Substitutions in a nanobody against the tRNA-binding domain of phenylalanine–tRNA ligase

The target is the tRNA-binding domain of the Mycoplasmoides gallisepticum phenylalanine–tRNA ligase beta subunit: FSMIDYLIIGKIFTIKKHPHAEKLNICSIQISDNKFINIISDSPNLFDQTKVLNKYVIVAMEGAELPNGITVINRDIRGMNSSGLLCSYADLNPQSSEYLSEYDSKNIIILDKANLGDTEVY

The starting nanobody, numbered sequentially along its chain, is: EVQLVESGGGLVQAGGSLRLSCAASGFTSIAVADGWYRQAPGKQRVVVASIFVNGKTIYPDSVKGRFTISRDNAKNTVYLQMNSLKPEDTAVYYCAKLELGRRVRPHWGQGTQVTVSS

Computed backbone of the complex, before any changes:
């Protein structure tokens, strides 16, 4: 068993437009009671903050190996740090883009109810 | 350890129906996605239904309206209802489960054969 959780539940705390890229948002994501990380995302549904703010998301932490073969890395994007990835439908099912529009498949999966750090079923 | 067991495959005439089941055991974290895939001889495994943790489902056009994925969390079981079956639906069908937490790779079942005769 790995001692590291690579896919975790986070909560969207704030969203700000990236100062140097119109298609990017800087998201402050709560991952535990007192820990927040910044994730930069081009996901389209992040532009309607009323539907996503304070909602729960699936966060892929650095080192996560997604089904599409991508390994998540922490990196700087246009001068701002990004620490992880907000999982979209395409990130969790690479073939979803064949059946959803490219726009829809890039939307972040949103959960109305969850608990931070929750990994148990039932 | 997670184990997935598919059942419900078999031989059926075109126009008929089958219901596949995928019973899961041993998992200790939330499934973020469940899926049904199929693989015909000499072809790549392709998705025919997905259901995500938020309840959203997706289907390719080739099966949309004929196939329905559902999930019974109390039984840890995922189903695929296949109606109006056609010979081109002949394949080995696999279920897959992607867990939240320590494992990021999908878990796969052993597969169940579906054969649709004309």
């Amino acid at each position: 068993f790995s001692m590291i959780d690579y896919l975790i539940i986070g909560k969207i705390f704030t969203i700000k437009k990236h100062p140097h890229a119109e298609k990017l948002n800087i998201c402050s994501i709560q991952i535990s009671d007192n820990k927040f990380i910044n994730i930069i995302s081009d996901s389209p549904n992040l532009f309607d903050q009323t539907k996503v703010l304070n909602k729960y998301v699936i966060v892929a932490m650095e080192g996560a190996e997604l089904p599409n073969g991508i390994t998540v890395i922490n990196r700087d994007i246009r001068g701002m740090n990004s620490s992880g990835l907000l999982c979209s439908y395409a990130d969790l099912n690479p073939q979803s883009s064949e059946y959803l529009s490219e726009y829809d498949s890039k939307n972040i999966i949103i959960l109305d109810k969850a608990n931070l750090g929750d990994t148990e079923v039932y | 350890e997670v184990q997935l067991v598919e059942s419900g495959g078999g031989l059926v005439q075109a126009g008929g129906s089958l219901r596949l089941s995928c019973a899961a055991s041993g998992f200790t974290s939330i499934a973020v996605a469940d899926g049904w895939y199929r693989q015909a001889p000499g072809k790549q495994r392709v998705v025919v239904a997905s259901i995500f943790v938020n309840g959203k489902t997706i289907y390719p056009d080739s099966v949309k309206g004929r196939f329905t994925i559902s999930r019974d969390n109390a039984k840890n079981t995922v189903y695929l209802q296949m109606n109006s079956l056609k010979p081109e639906d002949t394949a080995v069908y696999y279920c897959a489960k992607l867990e939240l937490g320590r494992r990021v790779r999908p878990h796969w079942g052993q597969g169940t054969q579906v054969t649709v005769s004309s």

Every structure and every effect on binding described here is computed by a structure prediction model, not measured.

1. What does Arg105Pro do in the binder's CDR3? Predicted binding is essentially unchanged, so the starting design remains the incumbent, the best design so far. Arginine forms a salt bridge with target Glu65, whereas proline makes no lasting contact with the target. That ion pair apparently contributes little.

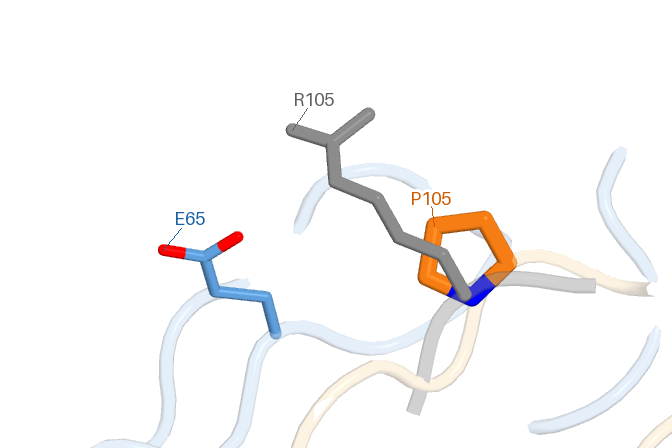
Arg105Pro beside target Glu65, with the old side chain in gray, the new one in orange and the target in blue. Only one of the repeated predictions is pictured each time, with dashes for its possible hydrogen bonds; the description keeps to bonds found in a majority of the models.

2. How does Phe52Leu in CDR2 fare? It is predicted to be strongly deleterious. The phenylalanine ring lies against target Tyr89, Asn93 and Ile109, and with leucine the binder can no longer be placed reliably. Both residues are hydrophobic, which suggests that hydrophobicity alone is not enough here.

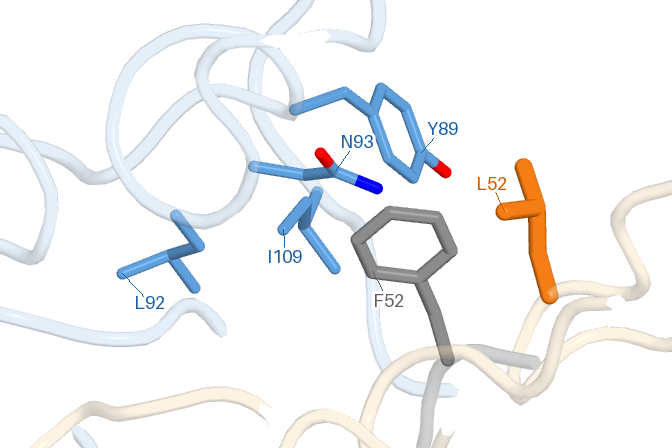
Phe52Leu with target Tyr89, Leu92, Asn93 and Ile109.

3. What follows from Arg102Met in CDR3? The predicted effect is neutral. Arginine only grazes target Ile4, Asp5 and Tyr6, while methionine rests on target Met3. Binder Val104 and Arg105 lose their contacts with target Glu65, so the gain and the losses may cancel.

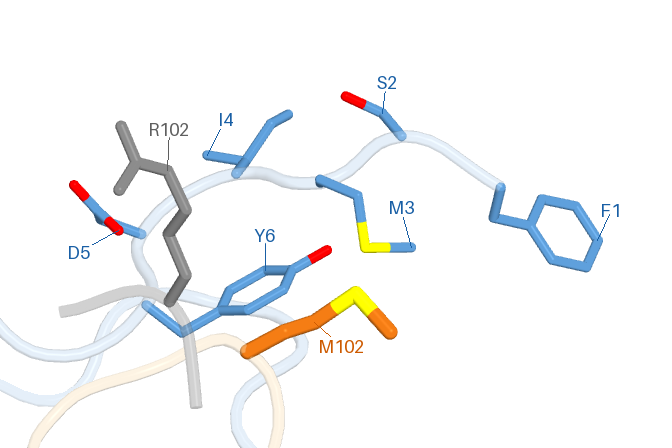
Arg102Met beside the target segment from Phe1 to Tyr6.

4. What is the effect of Asn54Trp in CDR2? Predicted affinity decreases sharply. Asparagine hydrogen bonds to target Tyr89 and sits against target Ile109, but the tryptophan variant has no dependable binding geometry. A bulky indole is probably a poor replacement for a small polar group at this spot.

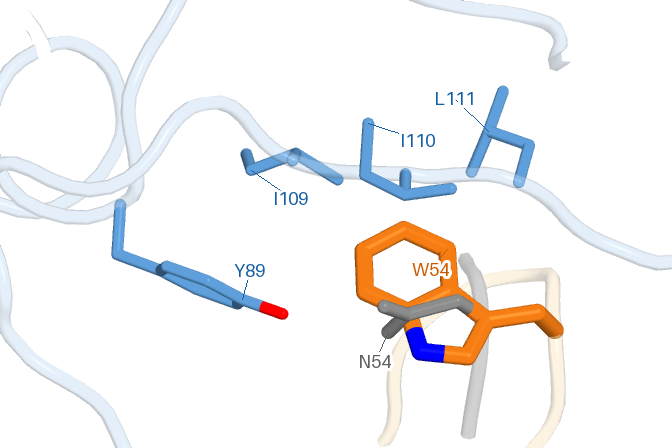
Asn54Trp with target Tyr89, Ile109, Ile110 and Leu111.

5. What happens with Leu100Ala in the binder's CDR3? Predicted binding is about the same. Leucine covers target Leu7, Ile8 and Ile9, while alanine reaches only Leu7. Several polar contacts disappear, including the backbone hydrogen bond between binder Gly101 and target Leu7. A new one between the backbones of binder Val104 and target Glu65 may help compensate.

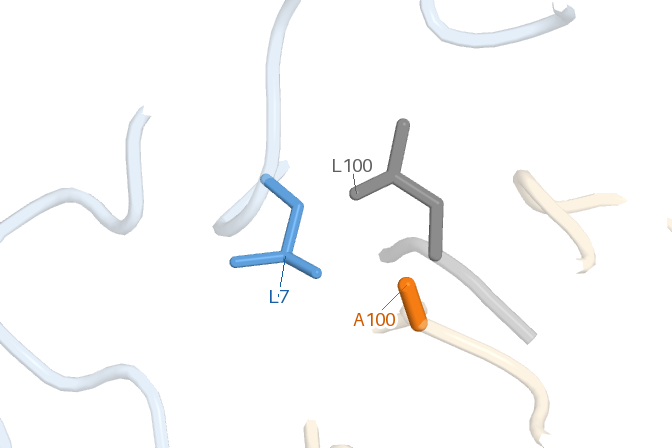
Leu100Ala near target Leu7, with the old binder laid onto the new pose.

6. How does Asn54Asp in CDR2 compare with the incumbent? Predicted binding is improved, and this variant becomes the incumbent. Aspartate keeps the hydrogen bond to target Tyr89 and the contact with target Ile109, and now also packs against Tyr89. Nearly the same size as the amide it replaces, its carboxylate may accept a stronger hydrogen bond from the tyrosine hydroxyl.

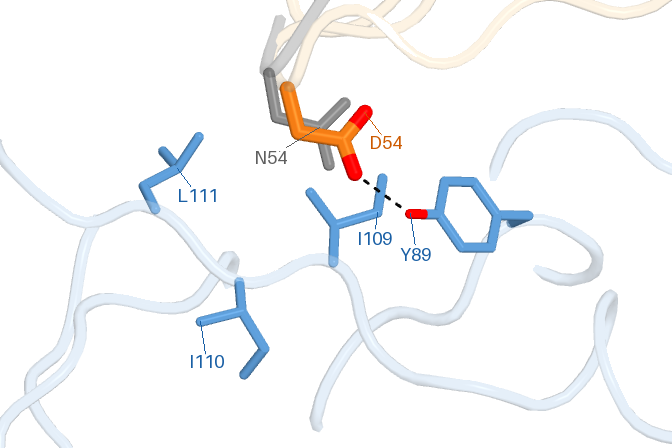
Asn54Asp with target Tyr89, Ile109, Ile110 and Leu111.

7. What does Asp54Arg do at the same position? It is expected to reduce affinity greatly. Where aspartate engages target Tyr89 and Ile109, arginine leaves the binder's placement uncertain. The substitution reverses the charge and replaces a short hydrogen bond acceptor with a long donor, either of which could be responsible.

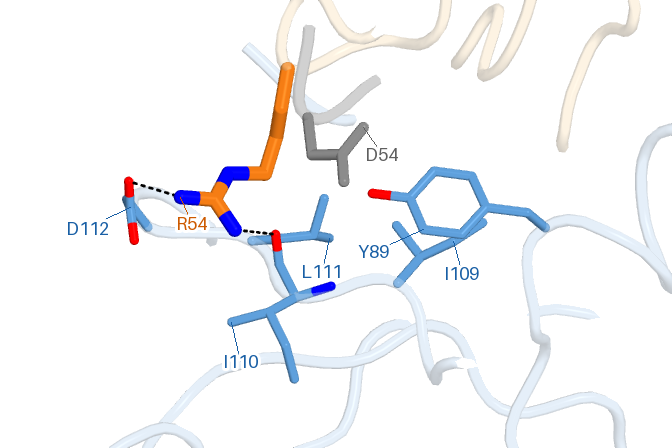
Asp54Arg near target Tyr89 and Ile109 through Asp112.

8. And what about Asp54Phe? The predicted effect is strongly negative. No reliable model of the complex emerges, so there are no new contacts to interpret. Phenylalanine cannot reproduce aspartate's hydrogen bond to target Tyr89, and its ring may be too large to sit in the same way beside target Ile109.

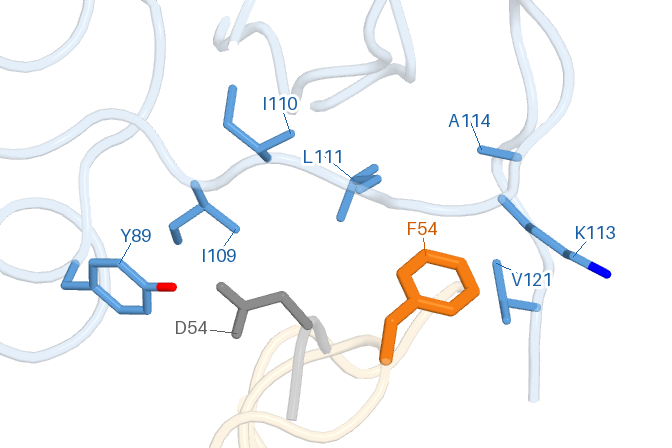
Asp54Phe among target residues including Tyr89, Ile109, Leu111 and Lys113.

9. Does Ile30His in CDR1 make a difference? It is predicted to be neutral. Histidine lies against target Glu120 and Val121, as isoleucine does, but a backbone hydrogen bond with target Thr119 gives way to a bond to the Val121 backbone. Along with small shifts in CDR3 packing, this looks like an even exchange.

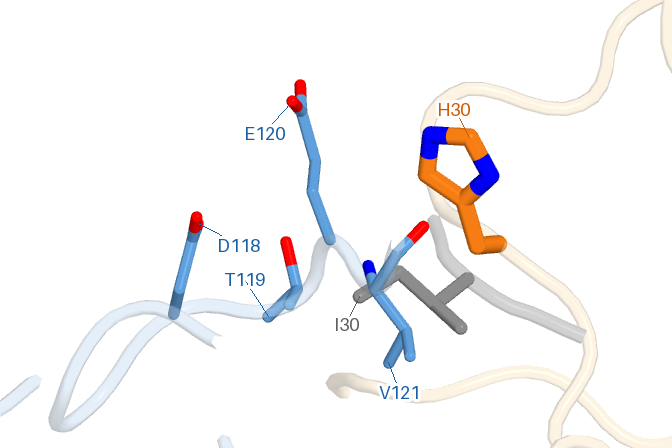
Ile30His with target Asp118, Thr119, Glu120 and Val121.

10. What comes of Phe52Arg in CDR2? Predicted binding is severely reduced. Phenylalanine packs against target Tyr89, Asn93 and Ile109, whereas the arginine variant cannot be positioned with confidence. Burying a charge against this largely nonpolar patch is likely to be costly.

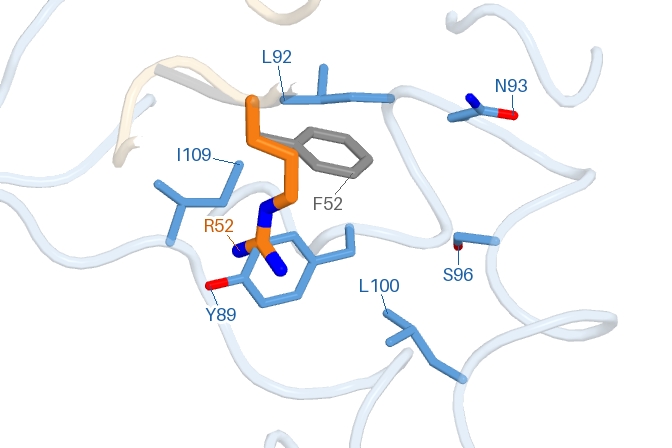
Phe52Arg laid onto the earlier design's pose, near target residues including Tyr89, Asn93 and Ile109.

11. How does the design respond to Arg102Asn in CDR3? Predicted affinity hardly moves. In this incumbent arginine leans on target Met3, and the shorter asparagine only brushes the target from Met3 to Tyr6. The packing against Met3 seems to be worth little by itself.

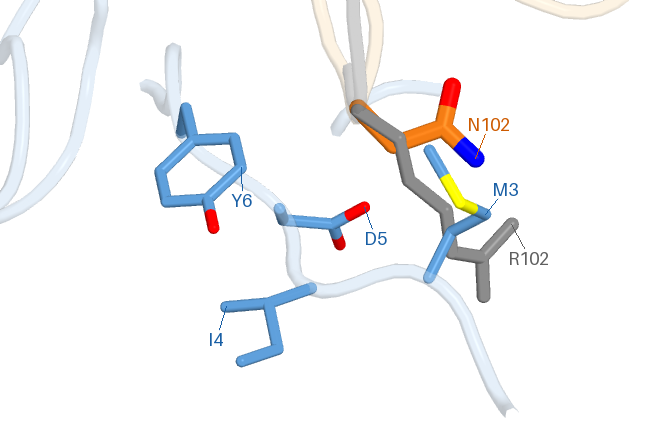
Arg102Asn with target Met3, Ile4, Asp5 and Tyr6.

12. What does Asp54Tyr do in CDR2? Predicted affinity decreases by a wide margin. Tyrosine gives up aspartate's contacts with target Tyr89 and Ile109, instead touching target Leu111 and hydrogen bonding to the backbone of target Lys113. Binder Lys56 leaves target Leu100 for a salt bridge with target Asp104. These new contacts apparently cannot replace a short polar residue bonded to Tyr89.

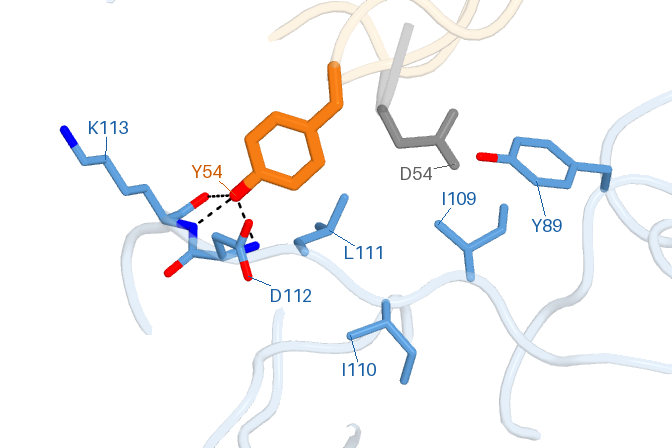
Asp54Tyr near target Tyr89 and Ile109 through Lys113.

13. How does Ile30Lys in CDR1 fare? It leaves predicted binding effectively unchanged. Lysine retains the backbone hydrogen bond with target Thr119 and the packing against target Val121, though not against Glu120. With isoleucine, histidine and lysine performing alike, this position appears to depend little on its side chain.

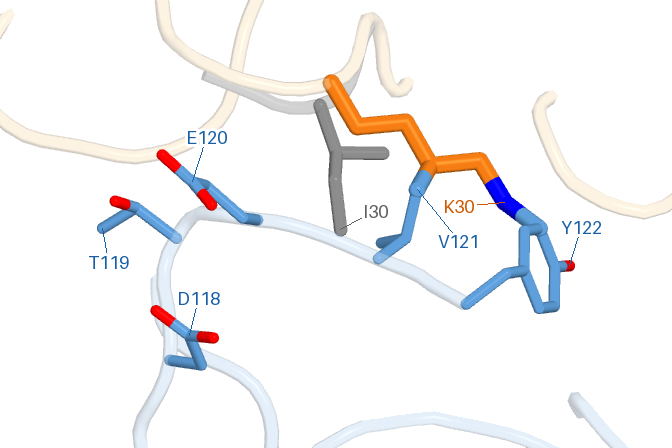
Ile30Lys beside the target stretch from Asp118 to Tyr122.

14. What is the effect of Phe52Val in CDR2? It is expected to enhance affinity, and it joins Asp54 in a new incumbent. Valine keeps the contacts with target Tyr89 and Ile109 and gives up the one with Asn93. Binder Ser50 gains a hydrogen bond to target Ser96, and binder Val47 shifts from target Tyr99 to Ser96. A compact, beta-branched residue may let this face settle against the target's helical surface in a way leucine does not, although leucine is tested only alongside binder Asn54.

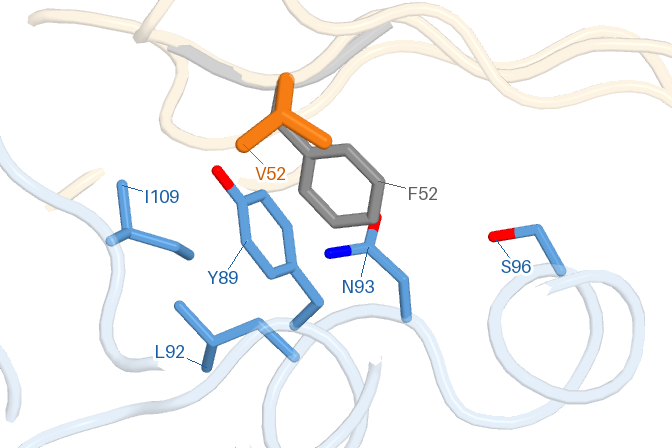
Phe52Val with target Tyr89, Leu92, Asn93, Ser96 and Ile109.

15. What happens with Arg102Phe in CDR3? The substitution is predicted to be highly deleterious. In the current incumbent, arginine packs against target Met3 and Asp5 and forms a salt bridge with Asp5, while phenylalanine merely skims that loop. Binder Ser50 also switches its hydrogen bond from target Ser96 to Asn93. The earlier incumbents lack this salt bridge, which may explain why they tolerate methionine or asparagine here.

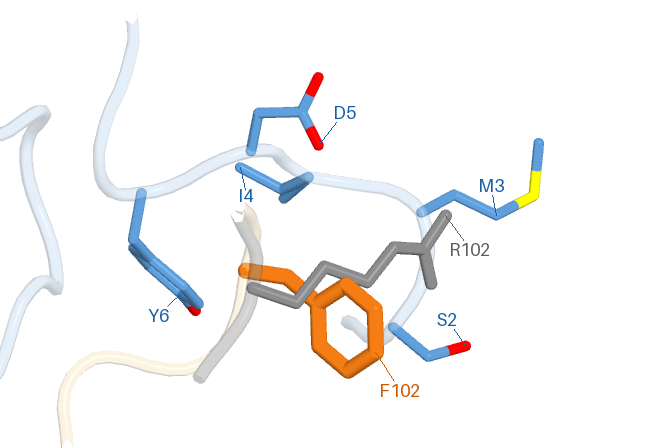
Arg102Phe beside the target segment from Ser2 to Tyr6.

16. And what about Arg102Trp? Predicted binding is reduced, though less than with phenylalanine. Tryptophan loses the salt bridge to target Asp5 and makes only glancing contact with the loop. Binder Val47, Ser50 and Ile58 all let go of target Ser96. New packing of binder Leu98 against target Leu7 and Pro67 may soften the loss.

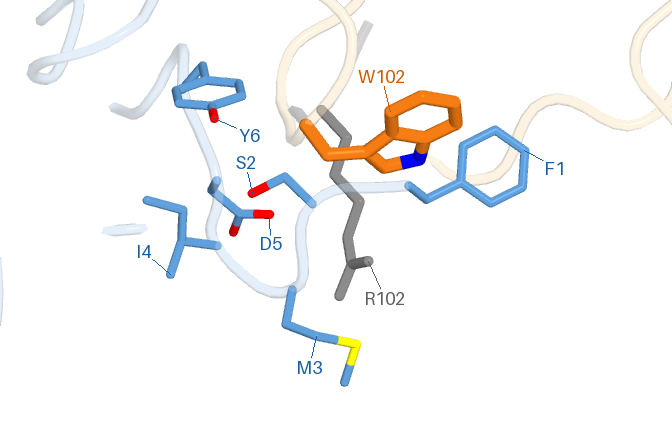
Arg102Trp beside the target segment from Phe1 to Tyr6.

17. What follows from Leu100Gln in the binder's CDR3? The predicted effect is large and negative. In this incumbent, leucine nestles among target Leu7, Ile9, Ile58 and Thr119. Glutamine trades that packing for a hydrogen bond to the Leu7 backbone, while binder Gly101 loses its own bond there. Since alanine is tolerated in the starting design, a polar amide on a hydrophobic patch may matter more than the lost packing.

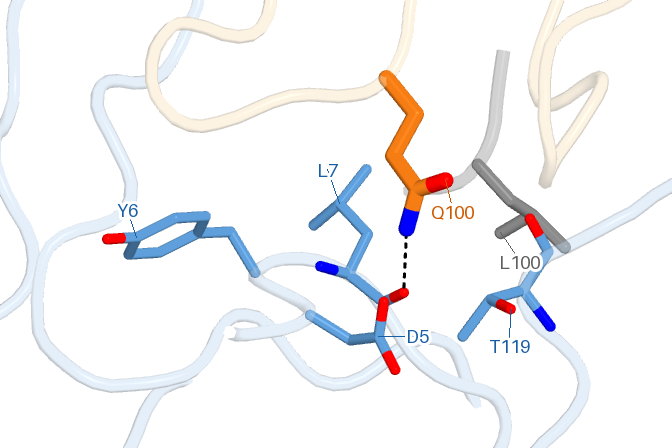
Leu100Gln near target Asp5, Tyr6, Leu7 and Thr119, with the old binder laid onto the new pose.

18. How does Pro106Tyr in CDR3 compare with the incumbent? Predicted affinity increases, and the substitution is carried forward with Val52 and Asp54. Proline has no consistent contact with the target, whereas tyrosine lies against target Pro67 and hydrogen bonds to target Asn93 and the backbone of target Leu92. Its ring and hydroxyl seem to suit a site with both nonpolar surface and polar partners. Elsewhere, binder Arg45 gains a backbone hydrogen bond to target Gln95, and binder Val32 loses contact with target Leu92.

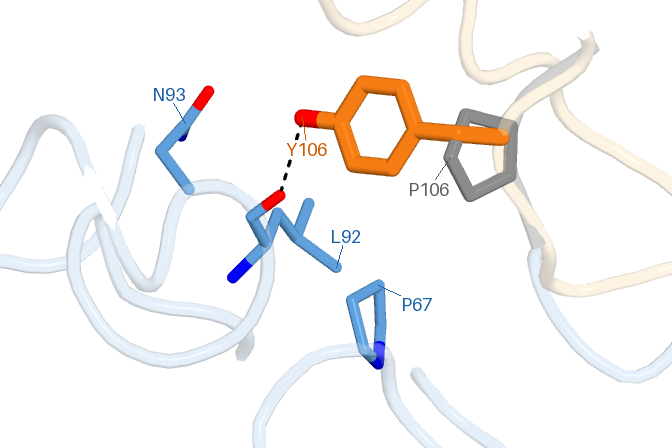
Pro106Tyr with target Pro67, Leu92 and Asn93.

19. What does Ile58Asn do in the binder's CDR2? Predicted binding is greatly reduced, and the incumbent stands. Isoleucine rests on target Ser96 and Leu100, while asparagine contacts target Tyr99 and Leu100. Binder Val47 and Ser50 lose their hold on target Ser96, and binder Lys56 parts from target Leu100. The hydrophobic isoleucine probably helps keep this whole group of contacts aligned.

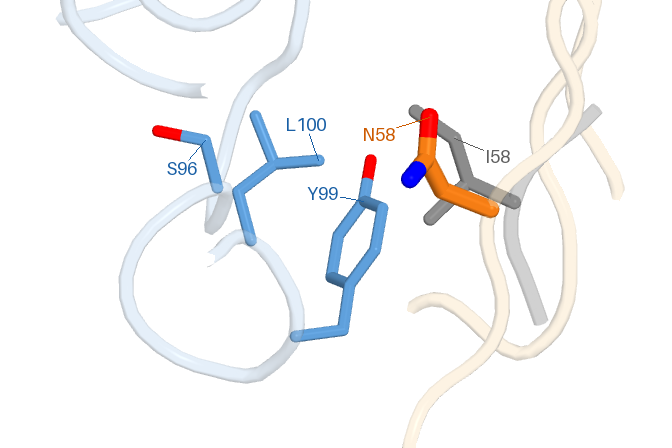
Ile58Asn with target Ser96, Tyr99 and Leu100.

The best design of the series carries Phe52Val/Asn54Asp/Pro106Tyr, with a confidently modelled interface and predicted binding much improved over the start: EVQLVESGGGLVQAGGSLRLSCAASGFTSIAVADGWYRQAPGKQRVVVASIVVDGKTIYPDSVKGRFTISRDNAKNTVYLQMNSLKPEDTAVYYCAKLELGRRVRYHWGQGTQVTVSS

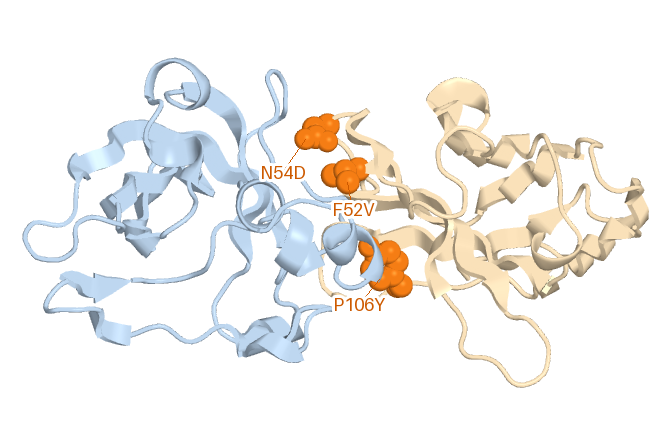
The whole final complex, with the target in pale blue, the binder in pale orange and the Phe52Val/Asn54Asp/Pro106Tyr side chains as orange spheres.

What does this target want from a binder? Around target Tyr89 and Ile109, the predictions favor compact CDR2 side chains: valine at binder position 52 and a short hydrogen bond acceptor, preferably aspartate, at 54. They also favor a hydrophobic isoleucine at binder position 58, against target Ser96 and Leu100.

In CDR3, they favor a nonpolar residue at binder position 100, facing the target strand from Leu7 to Ile9, and arginine at 102 where it can pair with target Asp5. Tyrosine at binder position 106 links target Pro67 with Leu92 and Asn93. Binder positions 30 and 105 tolerate the replacements tried.

The choices to avoid in the binder, according to the predictions, are leucine or arginine at 52, aromatic residues or arginine at 54, polar amides at 58 and 100, and aromatic rings at 102.